Designing a minibinder against a Streptomyces DUF2007 protein

An arginine on a short strand marked this site on the target, a DUF2007 domain-containing protein from Streptomyces. Beside the strand ran a helix bearing small alanines, an exposed phenylalanine and methionine, and two lysines. All structures and binding effects described here were computed, and none was measured.

Target sequence: MATDTEAAAQQADAFMAGKKKADDTAFMFGRVLAEMGIQVGDPDAWPQLMGRSSLSGEPSLFLGTVPLPTARKLIDALLYAESAQRRQRDQGHDA

Starting binder, 94 residues: SSFIDILIDKAIERIEELLKDYFDDEEVIGLAIYVESKLLLFVKKGGSDPEAVVKLAVPLLDEVASFTPYRRAKRLFEKRVRELKRKLEEMVSQ

Predicted complex (target, then binder):
């Protein structure tokens, strides 16, 4: 049975793993946003984007409040991507 | 129960004070516990030298510093972490 200190260290290791996973994901997301012309940290584009972890190590992203023009850019990009994927599947499937 | 326990407590208080400017309350708790638990485990395994405890805290603080979300805030955060490391080293140098 682990001691109280060893148990705390194990829980903290789980938190750090979750935090690292969330931070890596936020970095990847920020890179994709930058390719779309959306700069994280710009209050007119995407003010805050960061990785978060619960104390138990459950990773998540904090997206904050995103201005509506930026949200529109995301919607348009997602609709374009979905349409392109449908065309690719239809062409390959029909071929 | 010792100078090392007091040292660790004071170090964690300073770490929490710094972190609250950059992380939410739950993450401040998690990061602080991470550093504290590693230092306490070192002491439990016989590491009773205050200078050695601070030397272990330095790379732990580097891990914490890796999580700053903004480049500009990250540079300021990294500067404040360096200042904290220097202050901790001063606490054990007499």
């Amino acid at each position: 049975m682990a001691t109280d200190t060893e148990a705390a260290a194990q829980q903290a290791d789980a938190f750090m793993a979750g935090k690292k996973k969330a931070d890596d994901t936020a970095f990847m997301f920020g890179r994709v946003l930058a390719e779309m012309g959306i700069q994280v940290g710009d209050p007119d584009a995407w003010p805050q984007l960061m990785g978060r972890s619960s104390l138990s190590g459950e990773p998540s992203l904090f997206l904050g409040t995103v201005p509506l023009p930026t949200a529109r850019k995301l919607i348009d990009a997602l609709l374009y991507a979905e349409s392109a994927q449908r065309r690719q599947r239809d062409q390959g499937h029909d071929a | 129960s010792s100078f090392i326990d007091i040292l660790i407590d004071k170090a964690i208080e300073r770490i929490e004070e710094l972190l609250k400017d950059y992380f939410d309350d739950e993450e401040v708790i998690g990061l602080a516990i991470y550093v504290e638990s590693k230092l306490l485990l070192f002491v439990k395994k016989g590491g009773s030298d205050p200078e050695a405890v601070v030397k272990l805290a330095v790379p732990l603080l580097d891990e914490v510093a890796s999580f700053t979300p903004y480049r500009r805030a990250k540079r300021l955060f990294e500067k404040r972490v360096r200042e904290l490391k220097r202050k901790l080293e001063e606490m054990v140098s007499q």

The binder laid its second helix along the target's helix, with one end reaching the strand around target R52. Its third helix and nearby loops added further contacts. Each design was made from the best design so far and compared with it.

1. Two replacements, E to Y at position 63 and Y to I at position 70, greatly reduced predicted binding. Binder E63, on the third helix, had only grazed target M16, while Y70, in a loop, had rested against target Q48. The variant could not be placed on the target with confidence, so the effects of added bulk at 63 and a lost ring at 70 could not be separated. The starting design was retained.

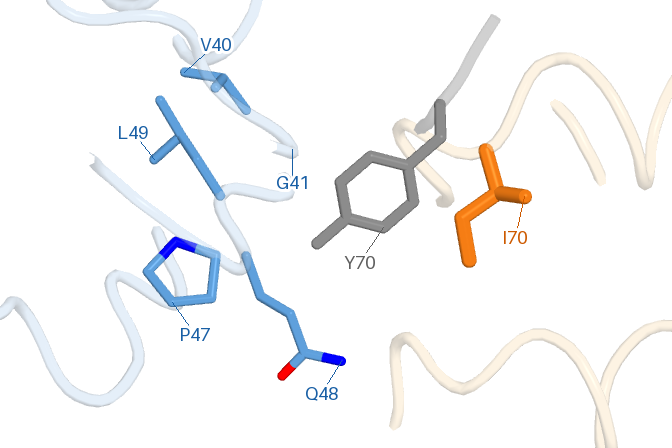
Y to I at position 70, overlaid on the earlier pose near target P47, Q48 and L49, with the old side chain gray, the new one orange and target residues blue. Each close-up shows one of several predicted models, with close polar atoms joined by dashes; the text counts only contacts that most of the models share.

2. With E to F at position 26 and E to Y at position 27, the modelled interaction became far weaker. Both glutamates sat early in the second helix. E26 had lain against target S54 and L55 and hydrogen-bonded to the L55 backbone. E27 had touched target F15, K19 and R52, forming a salt bridge with K19 and a hydrogen bond to the S53 backbone. No reliable binding position remained, plausibly because neutral rings could not reproduce these polar links. The pair was dropped.

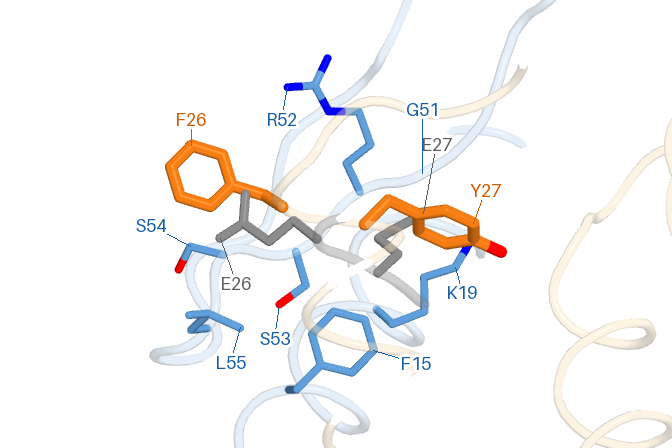
E to F at position 26 and E to Y at position 27, with target F15, K19 and R52 through L55.

3. Replacing F with L at position 23 and E with D at position 26 made the binder much less likely to bind, by the model. Binder F23, in the loop before the second helix, had leaned on target K19 and M50. Aspartate preserved the charge at 26 but was one carbon shorter, perhaps too short to reach the target L55 backbone. The smaller leucine could also have been responsible, and the complex was too uncertain to tell. Neither was kept.

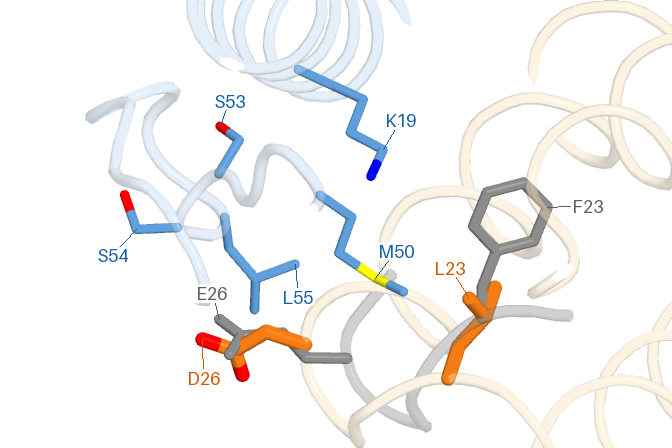
F to L at position 23 and E to D at position 26, near target K19, M50, S54 and L55.

4. Predicted affinity increased with Y to F at position 34 and T to V at position 68. Midway along the second helix, F34 covered target A12 and M16 as the tyrosine had, and a ring without a hydroxyl may have suited that nonpolar patch better. Loop position 68 made no lasting target contact before or after. Binder Y70 also gained a hydrogen bond to the target L49 backbone. Neither replacement could be credited alone, and both went into the new best design so far.

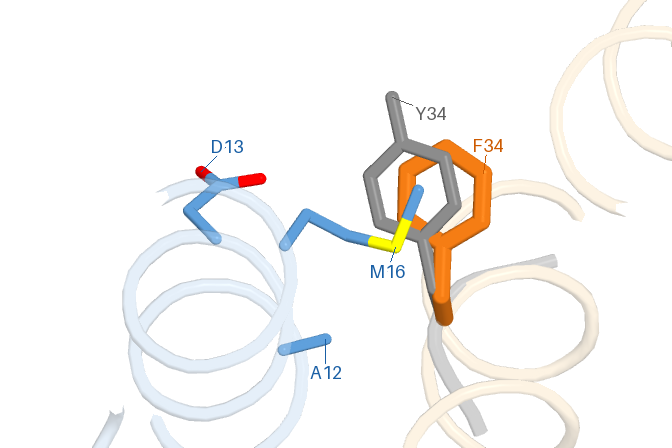
Y to F at position 34, beside target A12, D13 and M16.

5. The combination of E to R at position 26 and E to Y at position 63 was computed to be highly unfavorable. In the best design so far, binder E63 lay against target M16 and formed a salt bridge with K20, which tyrosine could not do. Arginine reversed the charge at 26 and offered hydrogen-bond donors where glutamate had offered acceptors to the target L55 backbone. Either could have explained the lack of a dependable bound structure, and both were discarded.

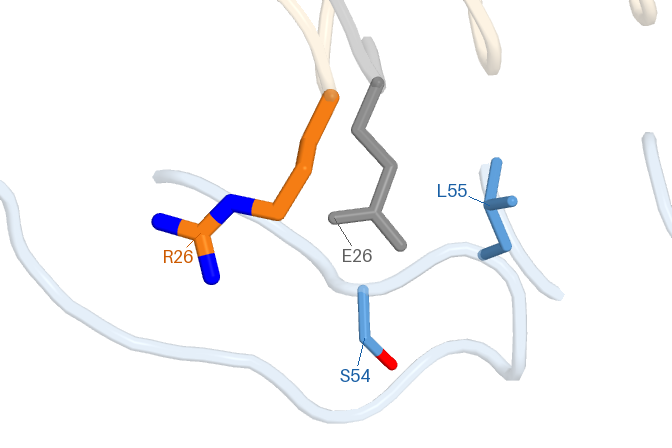
E to R at position 26, next to target S54 and L55.

6. After Y to R at position 22 and E to P at position 27, predicted binding fell sharply. Binder Y22, on the first helix, had merely brushed target M50, whereas E27 had linked target K19 and S53. Proline had no carboxylate for those bonds and might have altered the start of the second helix. That made it the likelier cause, although arginine was not tested separately and the model settled on no clear arrangement. The best design so far stood.

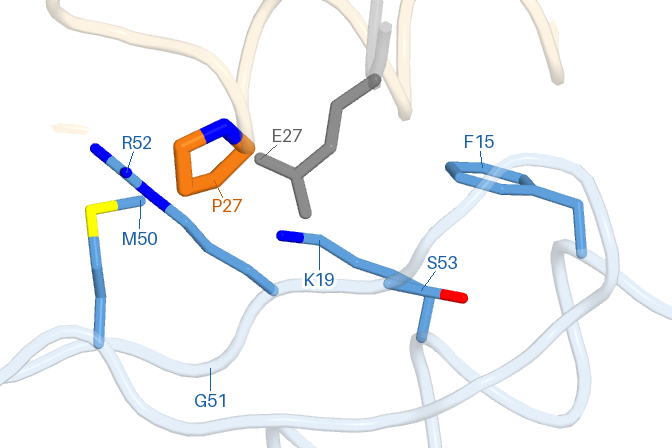
E to P at position 27, overlaid on the earlier pose with target F15, K19, R52 and S53.

7. Predicted binding was essentially unchanged by I to V at position 12 and R to E at position 82. These positions, on the binder's first and fourth helices, had no persistent target contact in either form, which probably explained why even a charge reversal was tolerated. Elsewhere, binder L31 reached target M16, while I33 lost touch with target A8 and Y70 lost its bond to target L49. The replacements were not carried forward.

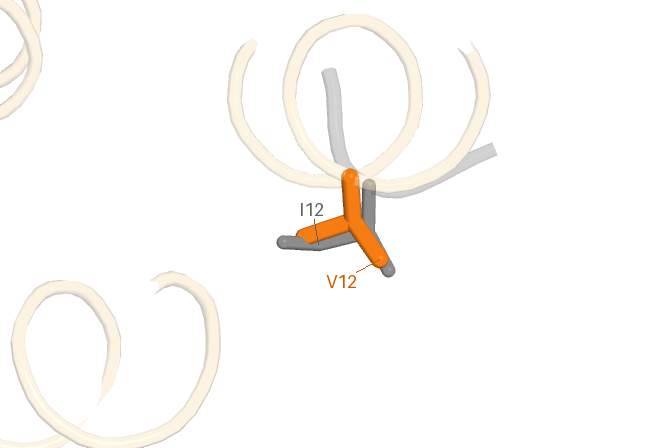
I to V at position 12, with no target residue near enough to be drawn.

8. A single replacement, L to F at position 31, strengthened the modelled interaction. From the second helix, leucine had touched only target F15, but phenylalanine spread across F15, M16 and K19. The broad ring probably buried more nonpolar surface, including the carbon stem of the lysine. The gain came despite lost contacts between binder F23 and target M50, binder F67 and target D23, and binder Y70 and target L49. This became the best design so far.

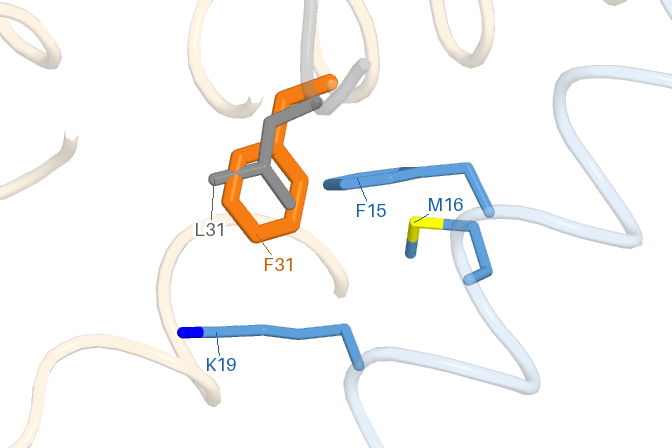
L to F at position 31, with target F15, M16 and K19.

9. E to K at position 27, made alone, caused a large decrease in predicted affinity. The glutamate had sat against two positive target residues, K19 and R52. Lysine presumably turned attraction into repulsion, and it could not accept a hydrogen bond from the target S53 backbone. No trustworthy complex emerged. This design showed that altering position 27 was enough to disrupt the modelled interface, and E27 stayed.

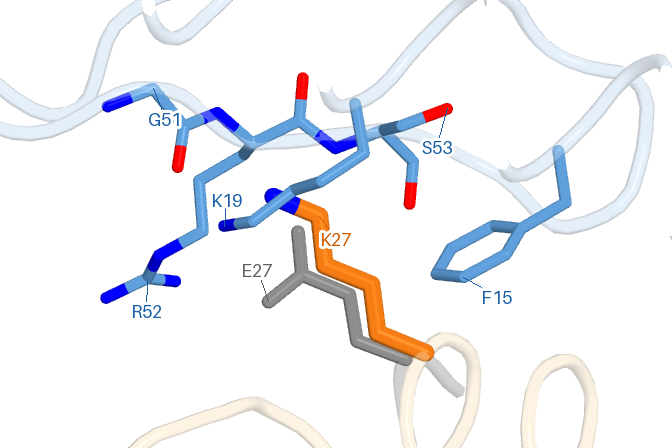
E to K at position 27, overlaid on the earlier pose near target K19, R52 and S53.

10. Together, D to P at position 24 and I to L at position 33 improved predicted binding. Proline still rested on target R52 but gave up the aspartate's salt bridge with it. On the second helix, position 33 shifted from target A8 and A12 to Q11 and A12. Proline may have stiffened the loop, and leucine generally suits a helix better than isoleucine, but the contacts alone did not explain the gain or apportion it. Both entered the best design so far.

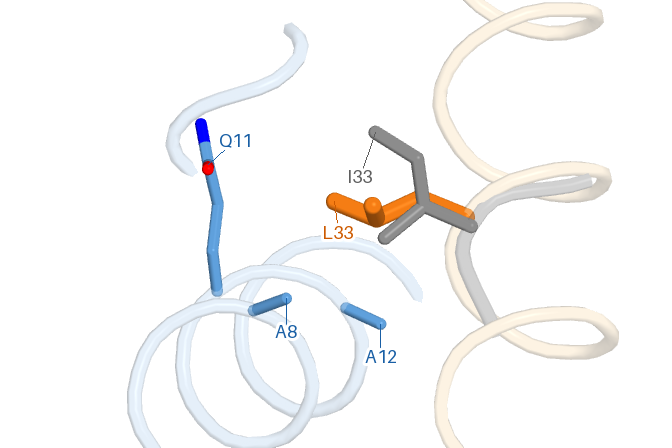
I to L at position 33, beside target A8, Q11 and A12.

11. The modelled interaction weakened greatly with E to M at position 26. Methionine still touched target L55, but the contact with S54 and the hydrogen bond to the L55 backbone were gone. Because this replacement was made alone, it suggested that a flexible side chain of similar length was not enough and that the carboxylate mattered. The glutamate was retained.

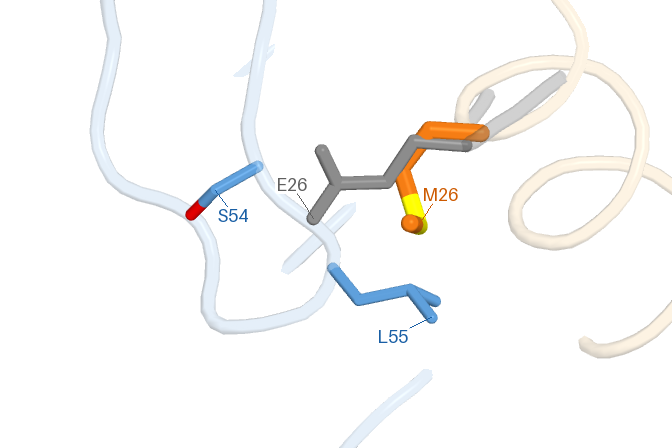
E to M at position 26, with target S54 and L55.

12. Changing E to A at position 27 and F to Y at position 67 strongly reduced predicted binding. Alanine only skimmed target F15 and lost the links to K19, R52 and S53. On the third helix, F67 had spanned target M16, K19 and K20, whereas tyrosine met just M16 and K19. The losses at 27 looked the more serious, though the added hydroxyl could have contributed. The design was set aside.

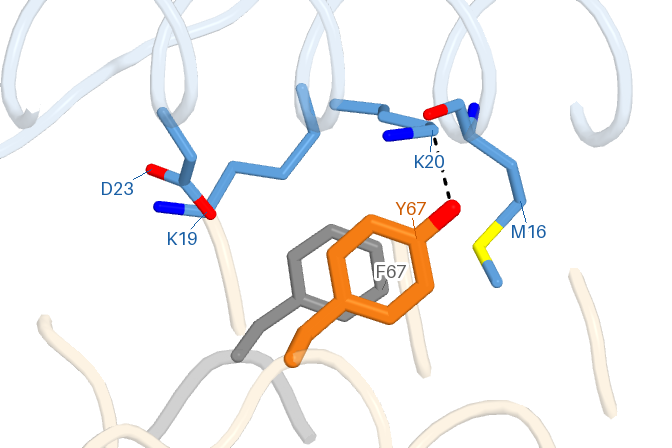
F to Y at position 67, near target M16, K19, K20 and D23.

13. L to Y at position 33, paired with F to Y at position 67, was computed to be very unfavorable. Y33 added target A8 to the leucine's contacts with Q11 and A12, and Y67 touched the same target residues as F67 had. The contacts therefore gave no clear explanation. Crowding at 33 or a poorly satisfied hydroxyl on either ring was possible. Neither tyrosine was adopted.

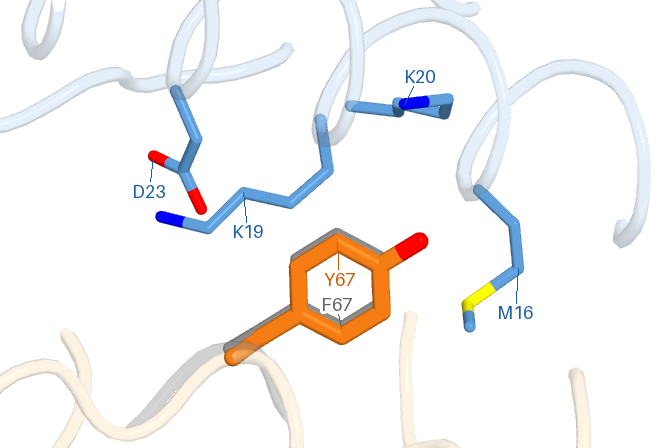
F to Y at position 67, shown with target M16, K19, K20 and D23.

14. Predicted affinity dropped steeply with E to L at position 26 and E to Q at position 63. Leucine, like methionine, could not replace the hydrogen bond to the target L55 backbone. Glutamine removed the charge from binder position 63, which by then only lay against target M16. The model gave no firm placement, but the earlier methionine result pointed toward position 26. Both glutamates stayed.

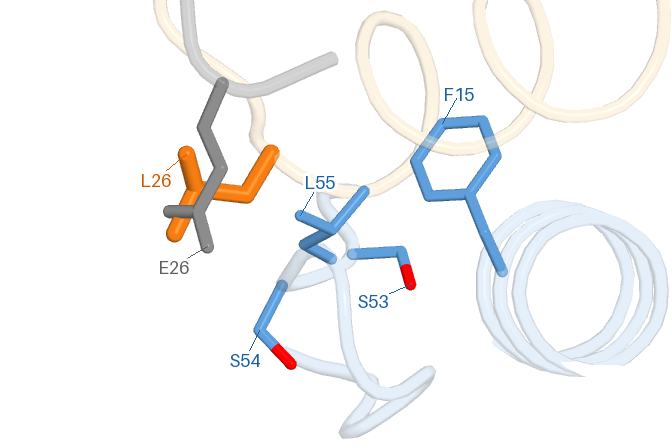
E to L at position 26, overlaid on the earlier pose near target S53, S54 and L55.

15. A design with E to H at position 27 and L to Y at position 41 was far less likely to bind, by the model. Histidine preserved the contacts with target F15, K19 and R52 and even the hydrogen bond to S53, but not the K19 salt bridge. Farther along the second helix, tyrosine scarcely reached target T5, where leucine had sat snugly. Binder P24 also lost target R52. The result fitted a need for negative charge at 27 without isolating it, and the pair was dropped.

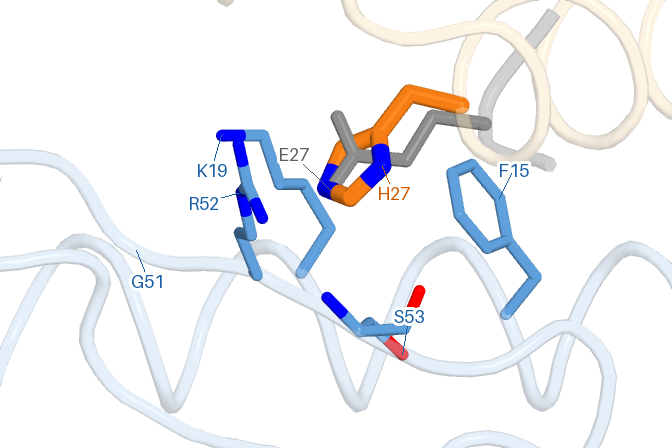
E to H at position 27, with target F15, K19, R52 and S53.

16. On its own, S to E at position 37 made the modelled interaction much weaker. Both side chains lay against target A8 and A9, so no lost contact accounted for this. The binder's second helix faced small nonpolar residues here, and a longer, charged side chain probably crowded them or shed water without finding a partner. Serine was kept.

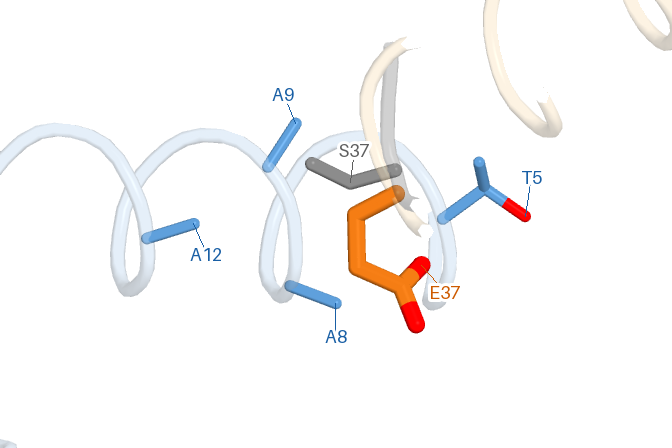
S to E at position 37, opposite target T5, A8, A9 and A12.

17. With F to V at position 31, predicted binding was greatly reduced. Valine, short and less suited to a helix, probably could not cover target F15, M16 and K19 as the ring had, and no convincing complex was obtained. At this binder position the predictions thus placed phenylalanine above both leucine and valine. F31 remained.

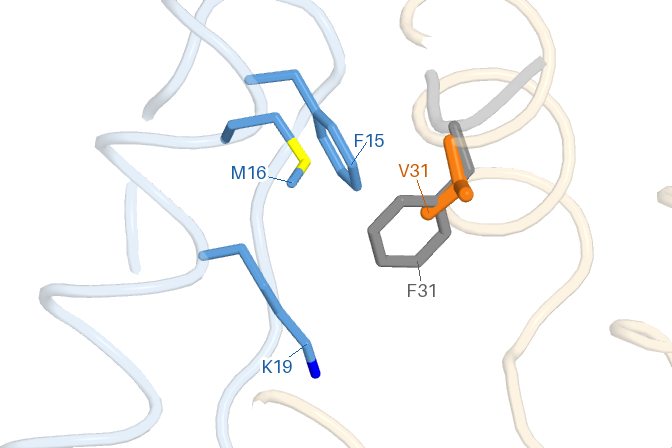
F to V at position 31, beside target F15, M16 and K19.

Design 10 was the best overall, with a confidently modelled interface and far stronger predicted binding than the start. It carried P24, F31, L33, F34 and V68.

Final sequence: SSFIDILIDKAIERIEELLKDYFPDEEVIGFALFVESKLLLFVKKGGSDPEAVVKLAVPLLDEVASFVPYRRAKRLFEKRVRELKRKLEEMVSQ

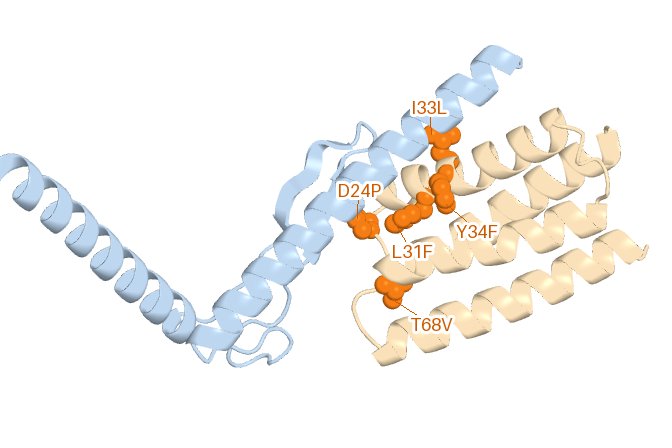
The whole final complex, with the target pale blue, the binder pale orange and side chains that differ from the start as orange spheres.

Near the target's strand, the predictions favored two binder glutamates: E26 to bond with the L55 backbone, and E27 to pair with K19 and bond with the S53 backbone. Every design that replaced either fared far worse. Over target F15, M16 and K19 they favored nonpolar rings, most clearly F31, supported by F34 and F67. Opposite target A8 and A9 they preferred the small S37 to glutamate. P24 against target R52 and L33 against Q11 and A12 were favored as a pair. Binder F23, I29, L41 and E63, and a salt bridge from K38 to target D13, completed the interface, though none was tested alone. The predictions argued against removing or reversing the charges at 26 and 27, shrinking 31, or adding charged bulk at 37, and less firmly against tyrosine at 33, 41, 63 or 67, which was only tried alongside other replacements.